Computed effects of sequence changes in a nanobody directed at a flavodoxin-like protein

The target was the flavodoxin-like domain-containing protein from Lentilactobacillus, and the sequence shown may be one domain of it.

Target sequence: MTDKTDVLVVYFSMTGNTKRAAEEIALKVKGDIVRLTPKVPYPDDYSKLSEVAKQQLDQHQLPELANDHIDLSPYNVVFIGYPAWWAQPSMLLHTFFKQEHFDGQEVIPFMTSVSSKVEESLPVVEKLLQGDVELLDGITANSNDQIDSFLKEEGLIR

Starting nanobody sequence: QVQLQESGGGLVQPGGSLRLSCAASGRKFGNLPMGWFRQAPGKGREFVASISGLLGEIDYTDSVKGRFTISRDNAKNTMYLQMNNLKPEDTATYYCARGKKYALLTAESEYDHWGQGTQVTVSS

Folding the sequences together gives this model.
């Protein structure tokens, strides 16, 4: 069918949970995969990480990406993955949404969290998406079973 | 939001052919499935055909298999329904629609963007 991949998986991950989910999705949908990397790394210490992330959120600070331009034009479907920080995407994702051009893509968010579901983050994601882009249902991607169930029900795999 | 407009309907004799088009505006189709439904006078809207944008799958209702061919041209943002060997029972208003999920689905409720319809009349 689509030997050239039409699907991109973009993600940010600190502890590896979102990375694992992103890799499973990319494997299943035969998509390309890109990790978002902040120019200034977040601290490894949880307390310091939490403080920096909360400050960014409260002050609407857009941390810079270390990634160069990510060309979305070859892709029709973009999965966008993030850990749940205060039930929403980290401000690094806000930078990504602002910097990159969406033109006709369908976006499927996925989120890893001990307590939150992806639906809690959708209002923020919807607000960040501008122009010719469509936000689809997302994945609370804590397990391979949740990922597989979503991909089958959505019709992205057989 | 995508807006859909059908064209190509008309009056045709039994055994004849028509080609319906569904043009999208305001937004591209994307990879979501597109479908054709039809509604005869006094009846509900019924599934005719669907085509996947992503997986390349096609489905038809039994009564049109072998006579109708669905296709899509994403570069032109247009879907087509080639209707051959038309019968009086094919007389209906034909609607194009876009699905909510990537799976091929036959239920009307699984489609969330609809055209205004085009009339096909097969004279007996």
């Amino acid at each position: 069918m689509t030997d050239k991949t039409d699907v991109l998986v973009v993600y940010f991950s600190m502890t590896g949970n979102t990375k694992r989910a992103a890799e499973e999705i990319a494997l299943k949908v035969k998509g390309d995969i890109v990790r978002l990397t902040p120019k200034v790394p977040y601290p490894d210490d949880y307390s310091k990480l939490s403080e920096v992330a909360k400050q960014q959120l409260d002050q609407h600070q857009l941390p810079e990406l270390a990634n160069d331009h990510i060309d979305l034009s070859p892709y029709n479907v973009v999965f966008i993955g993030y850990p749940a920080w205060w039930a929403q995407p980290s401000m690094l994702l806000h930078t990504f949404f602002k910097q990159e051009h969406f033109d006709g893509q369908e976006v499927i968010p996925f989120m890893t969290s001990v307590s939150s579901k992806v639906e809690e983050s959708l209002p923020v994601v919807e607000k960040l998406l501008q122009g010719d882009v469509e936000l689809l249902d997302g994945i609370t991607a804590n397990s391979n079973d949740q990922i597989d169930s979503f991909l089958k029900e959505e019709g992205l795999i057989r | 939001q995508v807006q859909l407009q059908e064209s190509g309907g008309g009056l045709v004799q039994p055994g004849g052919s028509l080609r319906l088009s569904c043009a999208a505006s305001g937004r591209k189709f994307g990879n979501l499935p597109m479908g054709w439904f039809r509604q005869a006078p006094g009846k509900g809207r019924e599934f005719v055909a669907s085509i996947s944008g992503l997986l390349g799958e096609i489905d038809y209702t039994d009564s049109v298999k072998g006579r109708f061919t669905i296709s899509r041209d994403n570069a032109k943002n247009t879907m087509y329904l080639q209707m051959n060997n038309l019968k009086p029972e094919d007389t209906a208003t034909y609607y194009c629609a876009r699905g909510k999920k990537y799976a091929l689905l036959t239920a009307e409720s699984e489609y969330d963007h609809w055209g205004q319809g085009t009339q096909v009349t097969v004279s007996s």

All structures, contacts and binding effects described here were inferred by computation, and none was observed in an experiment. Residues are numbered sequentially along each chain as shown, not by an antibody numbering scheme.

Candidate 1 carried Leu105Ala, in the third binding loop (CDR3) of the nanobody. The change was predicted to make the binder bind the target better, and it became the running best. The starting design had not been placed dependably on the target, so there were no trustworthy earlier contacts for Leu105. In the new model Ala105 made no lasting contact with the target either. The contacts therefore do not explain the gain; an indirect effect of the smaller side chain on the loop is possible, but was not shown.

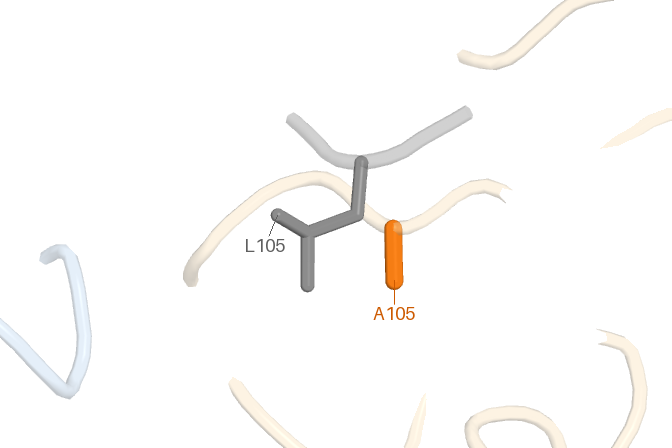
Close-up of Leu105Ala, with the old side chain in gray and the new one in orange; target residues would be blue, but none is close enough to be drawn. The close-ups each come from a single predicted structure, whose polar contacts are dashed; some don't hold up in repeat predictions, and the text doesn't count them.

Candidate 2 carried Asn31Asp, in the first binding loop (CDR1). The predicted direction for binding was strongly downward, and the running best was kept. In that design Asn31 packed against target Asn76, and its backbone hydrogen-bonded to target Glu106. With Asp31 the model no longer gave a reliable placement, so no new contacts can be listed. A likely reason is charge: the change put a negative side chain beside the negative Glu106.

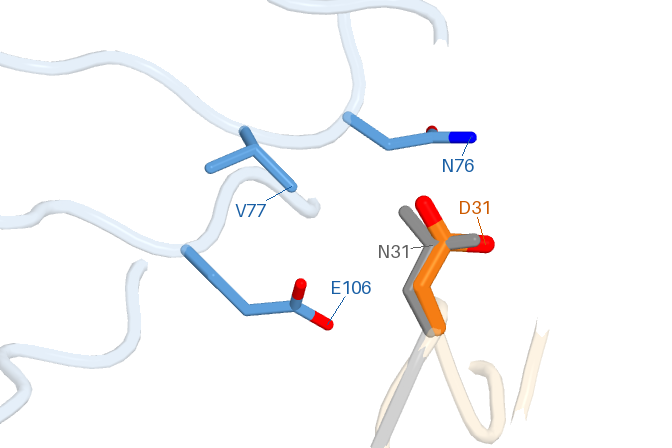
Close-up of Asn31Asp, laid onto the earlier design's pose, with target residues Asn76, Val77 and Glu106.

Candidate 3 combined Gly26Asn + Arg27Asp + Leu32Phe, all in CDR1. With these changes the binder was expected to grip the target far more loosely than the running best, which stayed in place. Gly26 had made no lasting contact. Arg27 had packed on target Asp132 and formed salt bridges with Asp132 and Glu134, while Leu32 had packed on target Leu136. No dependable pose was obtained for the variant. Arg27Asp reversed the charge facing two acidic residues, which probably hurt, but the three changes were not tested separately.

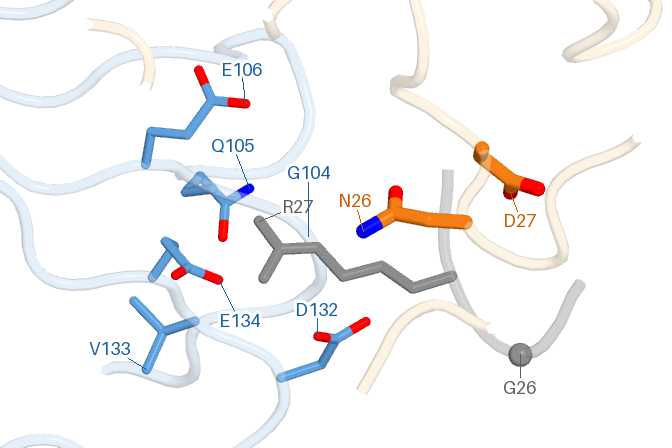
Close-up of Arg27Asp and Gly26Asn, laid onto the earlier design's pose, with target residues including Glu106, Asp132, Val133 and Glu134.

Candidate 4 combined Gly26Arg + Asn31Gln + Leu32His, again in CDR1. Together they were predicted to make the binder bind the target much worse, so the running best was unchanged. The contacts at stake were those of Asn31 with target Asn76 and Glu106, and the packing of Leu32 on target Leu136; Gly26 had none. The variant could not be placed with confidence. Replacing the greasy Leu32 with the more polar histidine may have weakened the fit to Leu136, although the shares of the three changes remain unknown.

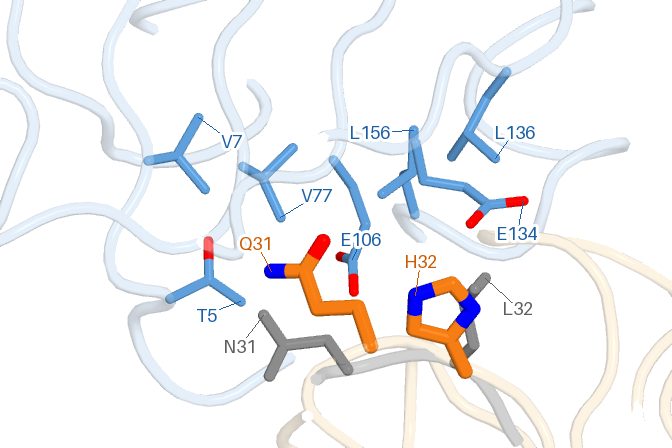
Close-up of Asn31Gln and Leu32His, laid onto the earlier design's pose, with target residues including Val77, Glu106, Leu136 and Leu156.

Candidate 5 carried Tyr102His, in CDR3. The computed direction for binding was steeply downward, and the running best stood. Tyr102 had packed on target Val77, Glu106, Leu136, Glu154, Gly155 and Leu156. It had also hydrogen-bonded to Glu106, and its backbone had paired with that of Glu154. With His102 the model offered no trustworthy pose. Histidine is smaller and more polar than tyrosine, so it probably filled this partly greasy site less well.

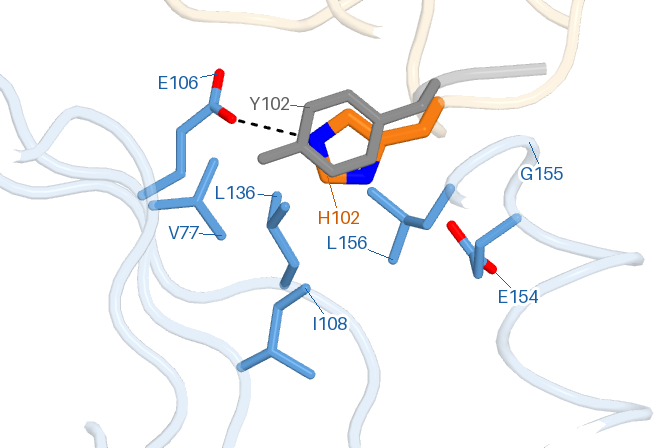
Close-up of Tyr102His, with target residues including Val77, Glu106, Leu136, Glu154 and Leu156.

Candidate 6 carried Tyr102Asp, at the same CDR3 position. Once it was made, the binder was predicted to hold the target far more loosely than the running best did, and the change was not carried forward. The contacts at risk were the same: broad packing from Val77 to Leu156 of the target, the hydrogen bond to Glu106 and the backbone pairing with Glu154. Again no reliable placement emerged. Aspartate has no aromatic ring, and its negative charge was probably unwelcome near Glu106 and Glu154.

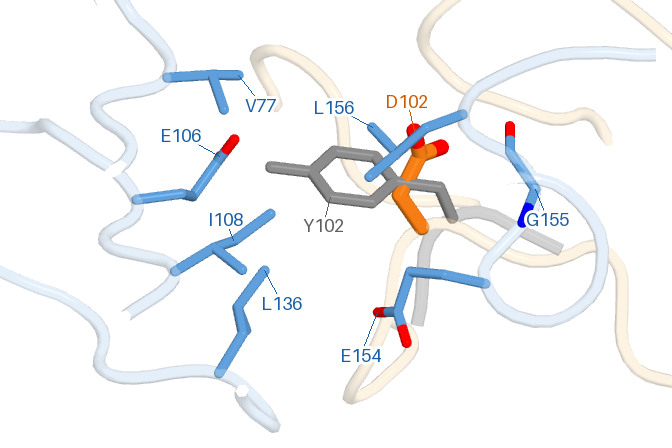
Close-up of Tyr102Asp, laid onto the earlier design's pose, with target residues including Val77, Glu106, Leu136, Glu154 and Leu156.

Candidate 7 combined Gly30Leu in CDR1 + Leu55Asn in the second binding loop (CDR2) + Tyr102Thr in CDR3. The set was predicted to make the binder bind the target much worse, and the running best remained. Gly30 had only grazed target Glu106, and Leu55 had made slight contact with target Gly155 and Arg158, whereas Tyr102 had the extensive contacts already described. The variant had no dependable pose. Threonine is much smaller than tyrosine and lacks its ring, which is a plausible cause, though the combination does not isolate it.

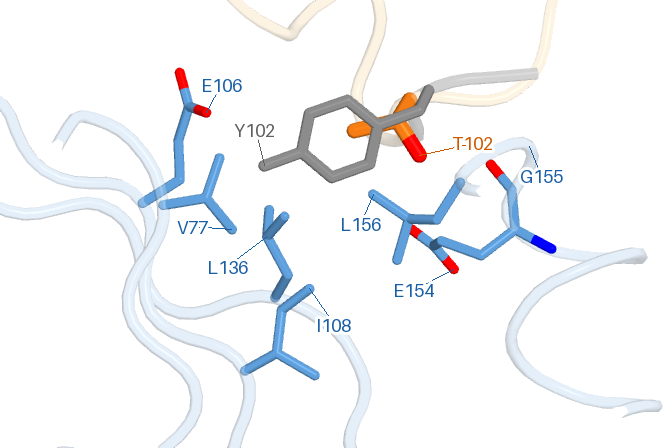
Close-up of Tyr102Thr, laid onto the earlier design's pose, with target residues including Val77, Glu106, Leu136, Glu154 and Leu156.

Candidate 8 combined Leu32Tyr in CDR1 + Leu55Phe in CDR2 + Arg98Tyr in CDR3. The predicted direction for binding was sharply downward, leaving the running best as it was. Leu32 had packed on target Leu136, Leu55 had lightly touched Gly155 and Arg158, and Arg98 had formed a salt bridge with target Glu134. None of the new side chains could be placed with confidence. Tyrosine carries no positive charge to replace that of Arg98, so losing this salt bridge may have contributed; the other two changes could have done so too.

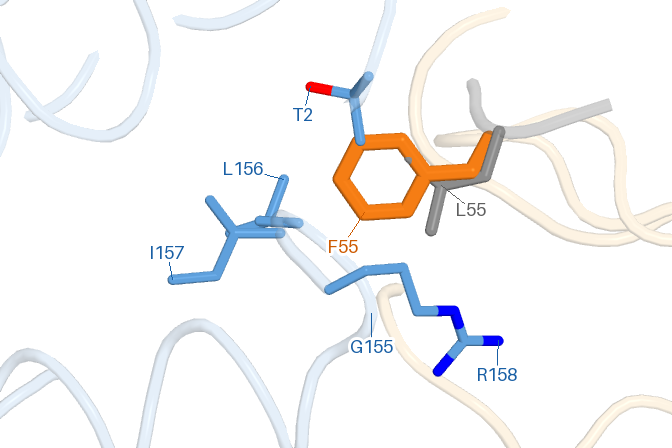
Close-up of Leu55Phe, laid onto the earlier design's pose, with target residues including Gly155, Leu156, Ile157 and Arg158.

Candidate 9 carried Gly56Asp, in CDR2. With it, the binder was predicted to grip the target more tightly than the running best did, and it became the new running best. Neither Gly56 nor Asp56 made a lasting contact with the target. The gain cannot be traced to a contact at this position, and the model offers no clear reason for it.

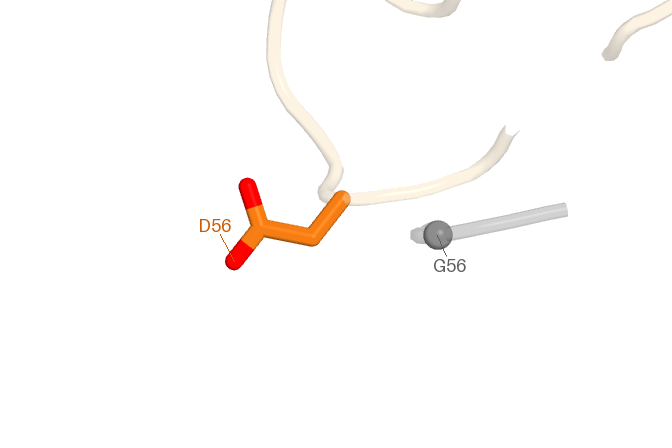
Close-up of Gly56Asp, with no target residue close enough to be drawn.

Candidate 10 combined Phe29Leu + Asn31Thr in CDR1 + Leu55Arg in CDR2. The three were predicted to make the binder bind the target better, and they were carried forward together. Phe29 had made no steady contact; Leu29 brushed target Glu106. Thr31 kept the packing on target Asn76 and the hydrogen bonds to Glu106, one of them from its backbone, but lost the side-chain bond that Asn31 had made to the backbone of Asn76. Leu55 had only grazed Gly155, whereas the Arg55 side chain hydrogen-bonded to that residue's backbone, despite lying near the like-charged Arg158. Leu32 also gained a backbone hydrogen bond to Glu106. The added polar contacts may have outweighed the one lost, but no single change can be credited.

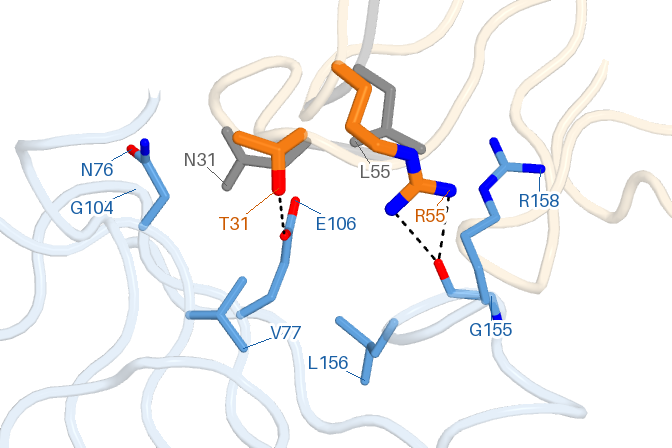
Close-up of Asn31Thr and Leu55Arg, with target residues including Asn76, Glu106, Gly155 and Arg158.

Candidate 11 combined Leu29Gln + Thr31Tyr in CDR1 + Lys101Arg in CDR3. The predicted direction for binding was strongly downward, and the running best was retained. Gln29 brushed target Asn76 instead of Glu106. Tyr31 packed on and hydrogen-bonded to target Asp6, giving up the contacts of Thr31 with Asn76 and Glu106. Arg101 still packed on target Glu154 but lost the packing and salt bridge that Lys101 had made with Glu153. Elsewhere, binder Lys28 lost its salt bridge with target Asp103 and its backbone bond to Asp132, and Leu32 lost its backbone bond to Glu106. New contacts by Lys28 with Ser73 and by Leu54 with Leu156 evidently did not compensate. The bulk of Tyr31 may have disturbed CDR1, but the changes were not separated.

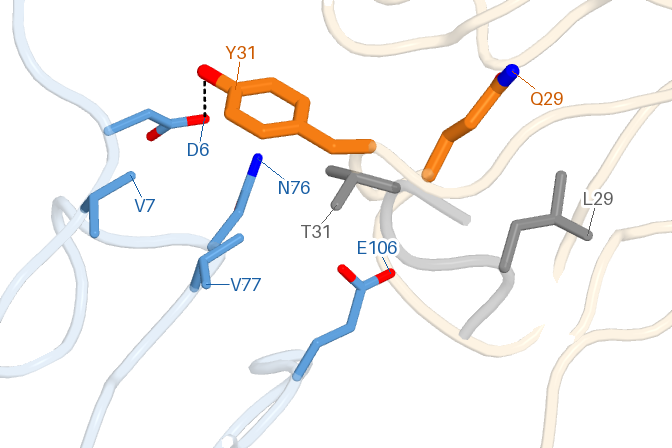
Close-up of Thr31Tyr and Leu29Gln, with target residues including Asp6, Asn76, Val77 and Glu106.

Candidate 12 carried Leu54Ile, in CDR2. Once it was made, the binder was predicted to hold the target more tightly than the running best did, and the change was kept. Leu54 had only skimmed target Asp6, Val77 and Leu156, while Ile54 packed more firmly on Thr5 and Leu156. Isoleucine is about as large and greasy as leucine but differently branched, so a better fit of shape is the likely reason.

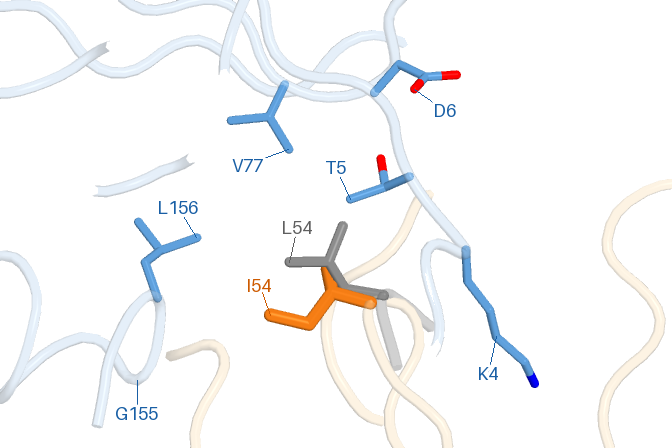
Close-up of Leu54Ile, with target residues including Thr5, Asp6, Val77 and Leu156.

Candidate 13 carried Arg55Leu, also in CDR2. It was predicted to make the binder bind the target much worse, and the running best, with Arg55, was kept. The Arg55 side chain had hydrogen-bonded to the backbone of target Gly155. Leu55 made only light contact with Met1, Gly155, Leu156 and Arg158, and neighboring Ile54 lost its packing on Thr5. Leucine's side chain cannot form hydrogen bonds, so beside Ile54 it probably did not make up for what was lost.

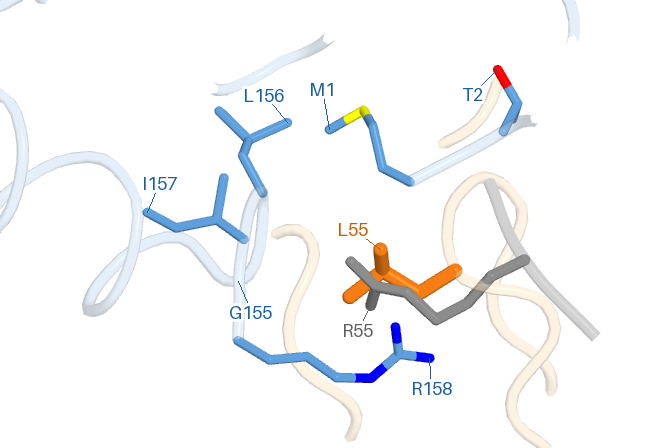
Close-up of Arg55Leu, with target residues including Met1, Gly155, Leu156 and Arg158.

Candidate 14 combined Pro33Ala in CDR1 + Ile54Arg + Arg55Leu in CDR2. The predicted direction for binding was upward, and the set became the running best. Position 33 made no lasting contact before or after. Arg54 gave up the packing on Thr5 and Leu156 but formed a salt bridge with target Asp6 and packed on Val77. Leu55 lost the bond to Gly155 yet packed on Gly155, Ile157 and Arg158, and its backbone hydrogen-bonded to Arg158. Binder Lys28 lost its backbone bond to Asp132. The new pairing of opposite charges at Asp6 probably helped, though the contribution of each change is unresolved.

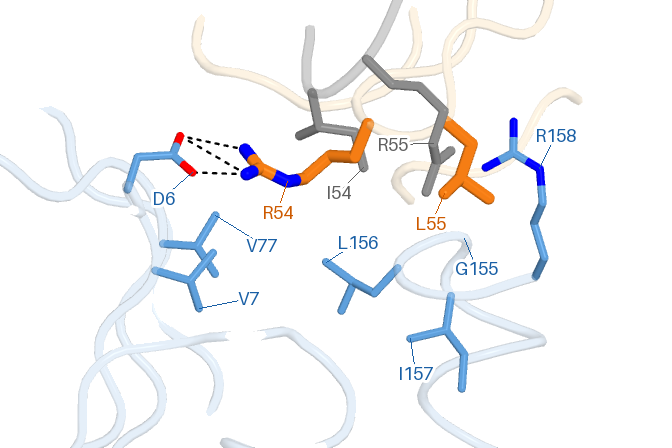
Close-up of Ile54Arg and Arg55Leu, with target residues including Asp6, Val77, Gly155, Ile157 and Arg158.

Candidate 15 combined Arg27Tyr + Leu32Phe in CDR1 + Glu57Lys in CDR2. With these changes the binder was predicted to grip the target far more loosely than the running best, which was left unchanged. Arg27 had packed on target Asp132, formed salt bridges with Asp132 and Glu134, and used its side chain to hydrogen-bond to the backbone of Val133. Leu32 had packed on Leu136, and Glu57 had lightly touched Arg158. No reliable pose was found for the variant. Loss of the positive charge at position 27 is a reasonable suspect, but the other changes may have shared in the effect.

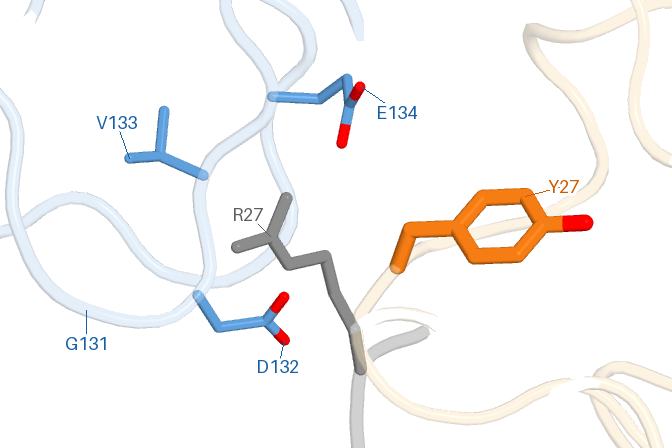
Close-up of Arg27Tyr, laid onto the earlier design's pose, with target residues Gly131, Asp132, Val133 and Glu134.

The overall best was therefore candidate 14, predicted to bind far better than the starting design. It differed from the start by Phe29Leu, Asn31Thr, Pro33Ala, Leu54Arg, Gly56Asp and Leu105Ala; position 55 had returned to leucine.

Final nanobody sequence: QVQLQESGGGLVQPGGSLRLSCAASGRKLGTLAMGWFRQAPGKGREFVASISGRLDEIDYTDSVKGRFTISRDNAKNTMYLQMNNLKPEDTATYYCARGKKYALATAESEYDHWGQGTQVTVSS

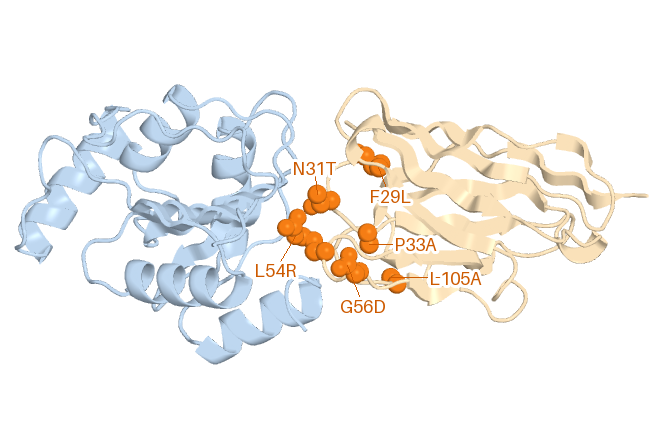
The whole final complex, with the target in pale blue, the binder in pale orange and the side chains that differ from the start as orange spheres.

Taken together, the predictions favor a binder that meets this target's acidic surface with positive charge and its greasy patches with well-fitted side chains. Tyr102 appears central: it packs across Val77, Leu136 and Leu156 and hydrogen-bonds to Glu106. Histidine and aspartate each fared much worse there alone, as did threonine in a combination. Arg27 faces Asp132 and Glu134, Arg98 faces Glu134, and Lys101 faces Glu153. Replacements at these positions appeared only in losing combinations, so keeping the original residues is favored but not proven one by one. Even arginine for Lys101 belonged to a losing set.

Position 31 favors a small polar residue, asparagine or threonine, near Asn76 and Glu106. Aspartate alone was much worse, and glutamine and tyrosine occurred in losing sets. Leucine is favored at position 32, against Leu136, since phenylalanine, tyrosine and histidine all appeared only in losing sets. Positions 54 and 55 are best chosen together: Leu55 fared badly beside Ile54 but well in the set that brought Arg54 opposite Asp6. Negative charge is best avoided where the binder directly faces the target's acidic residues. The benefits of Asp56 and Ala105, which touch nothing steadily, remain unexplained and should not be turned into general rules.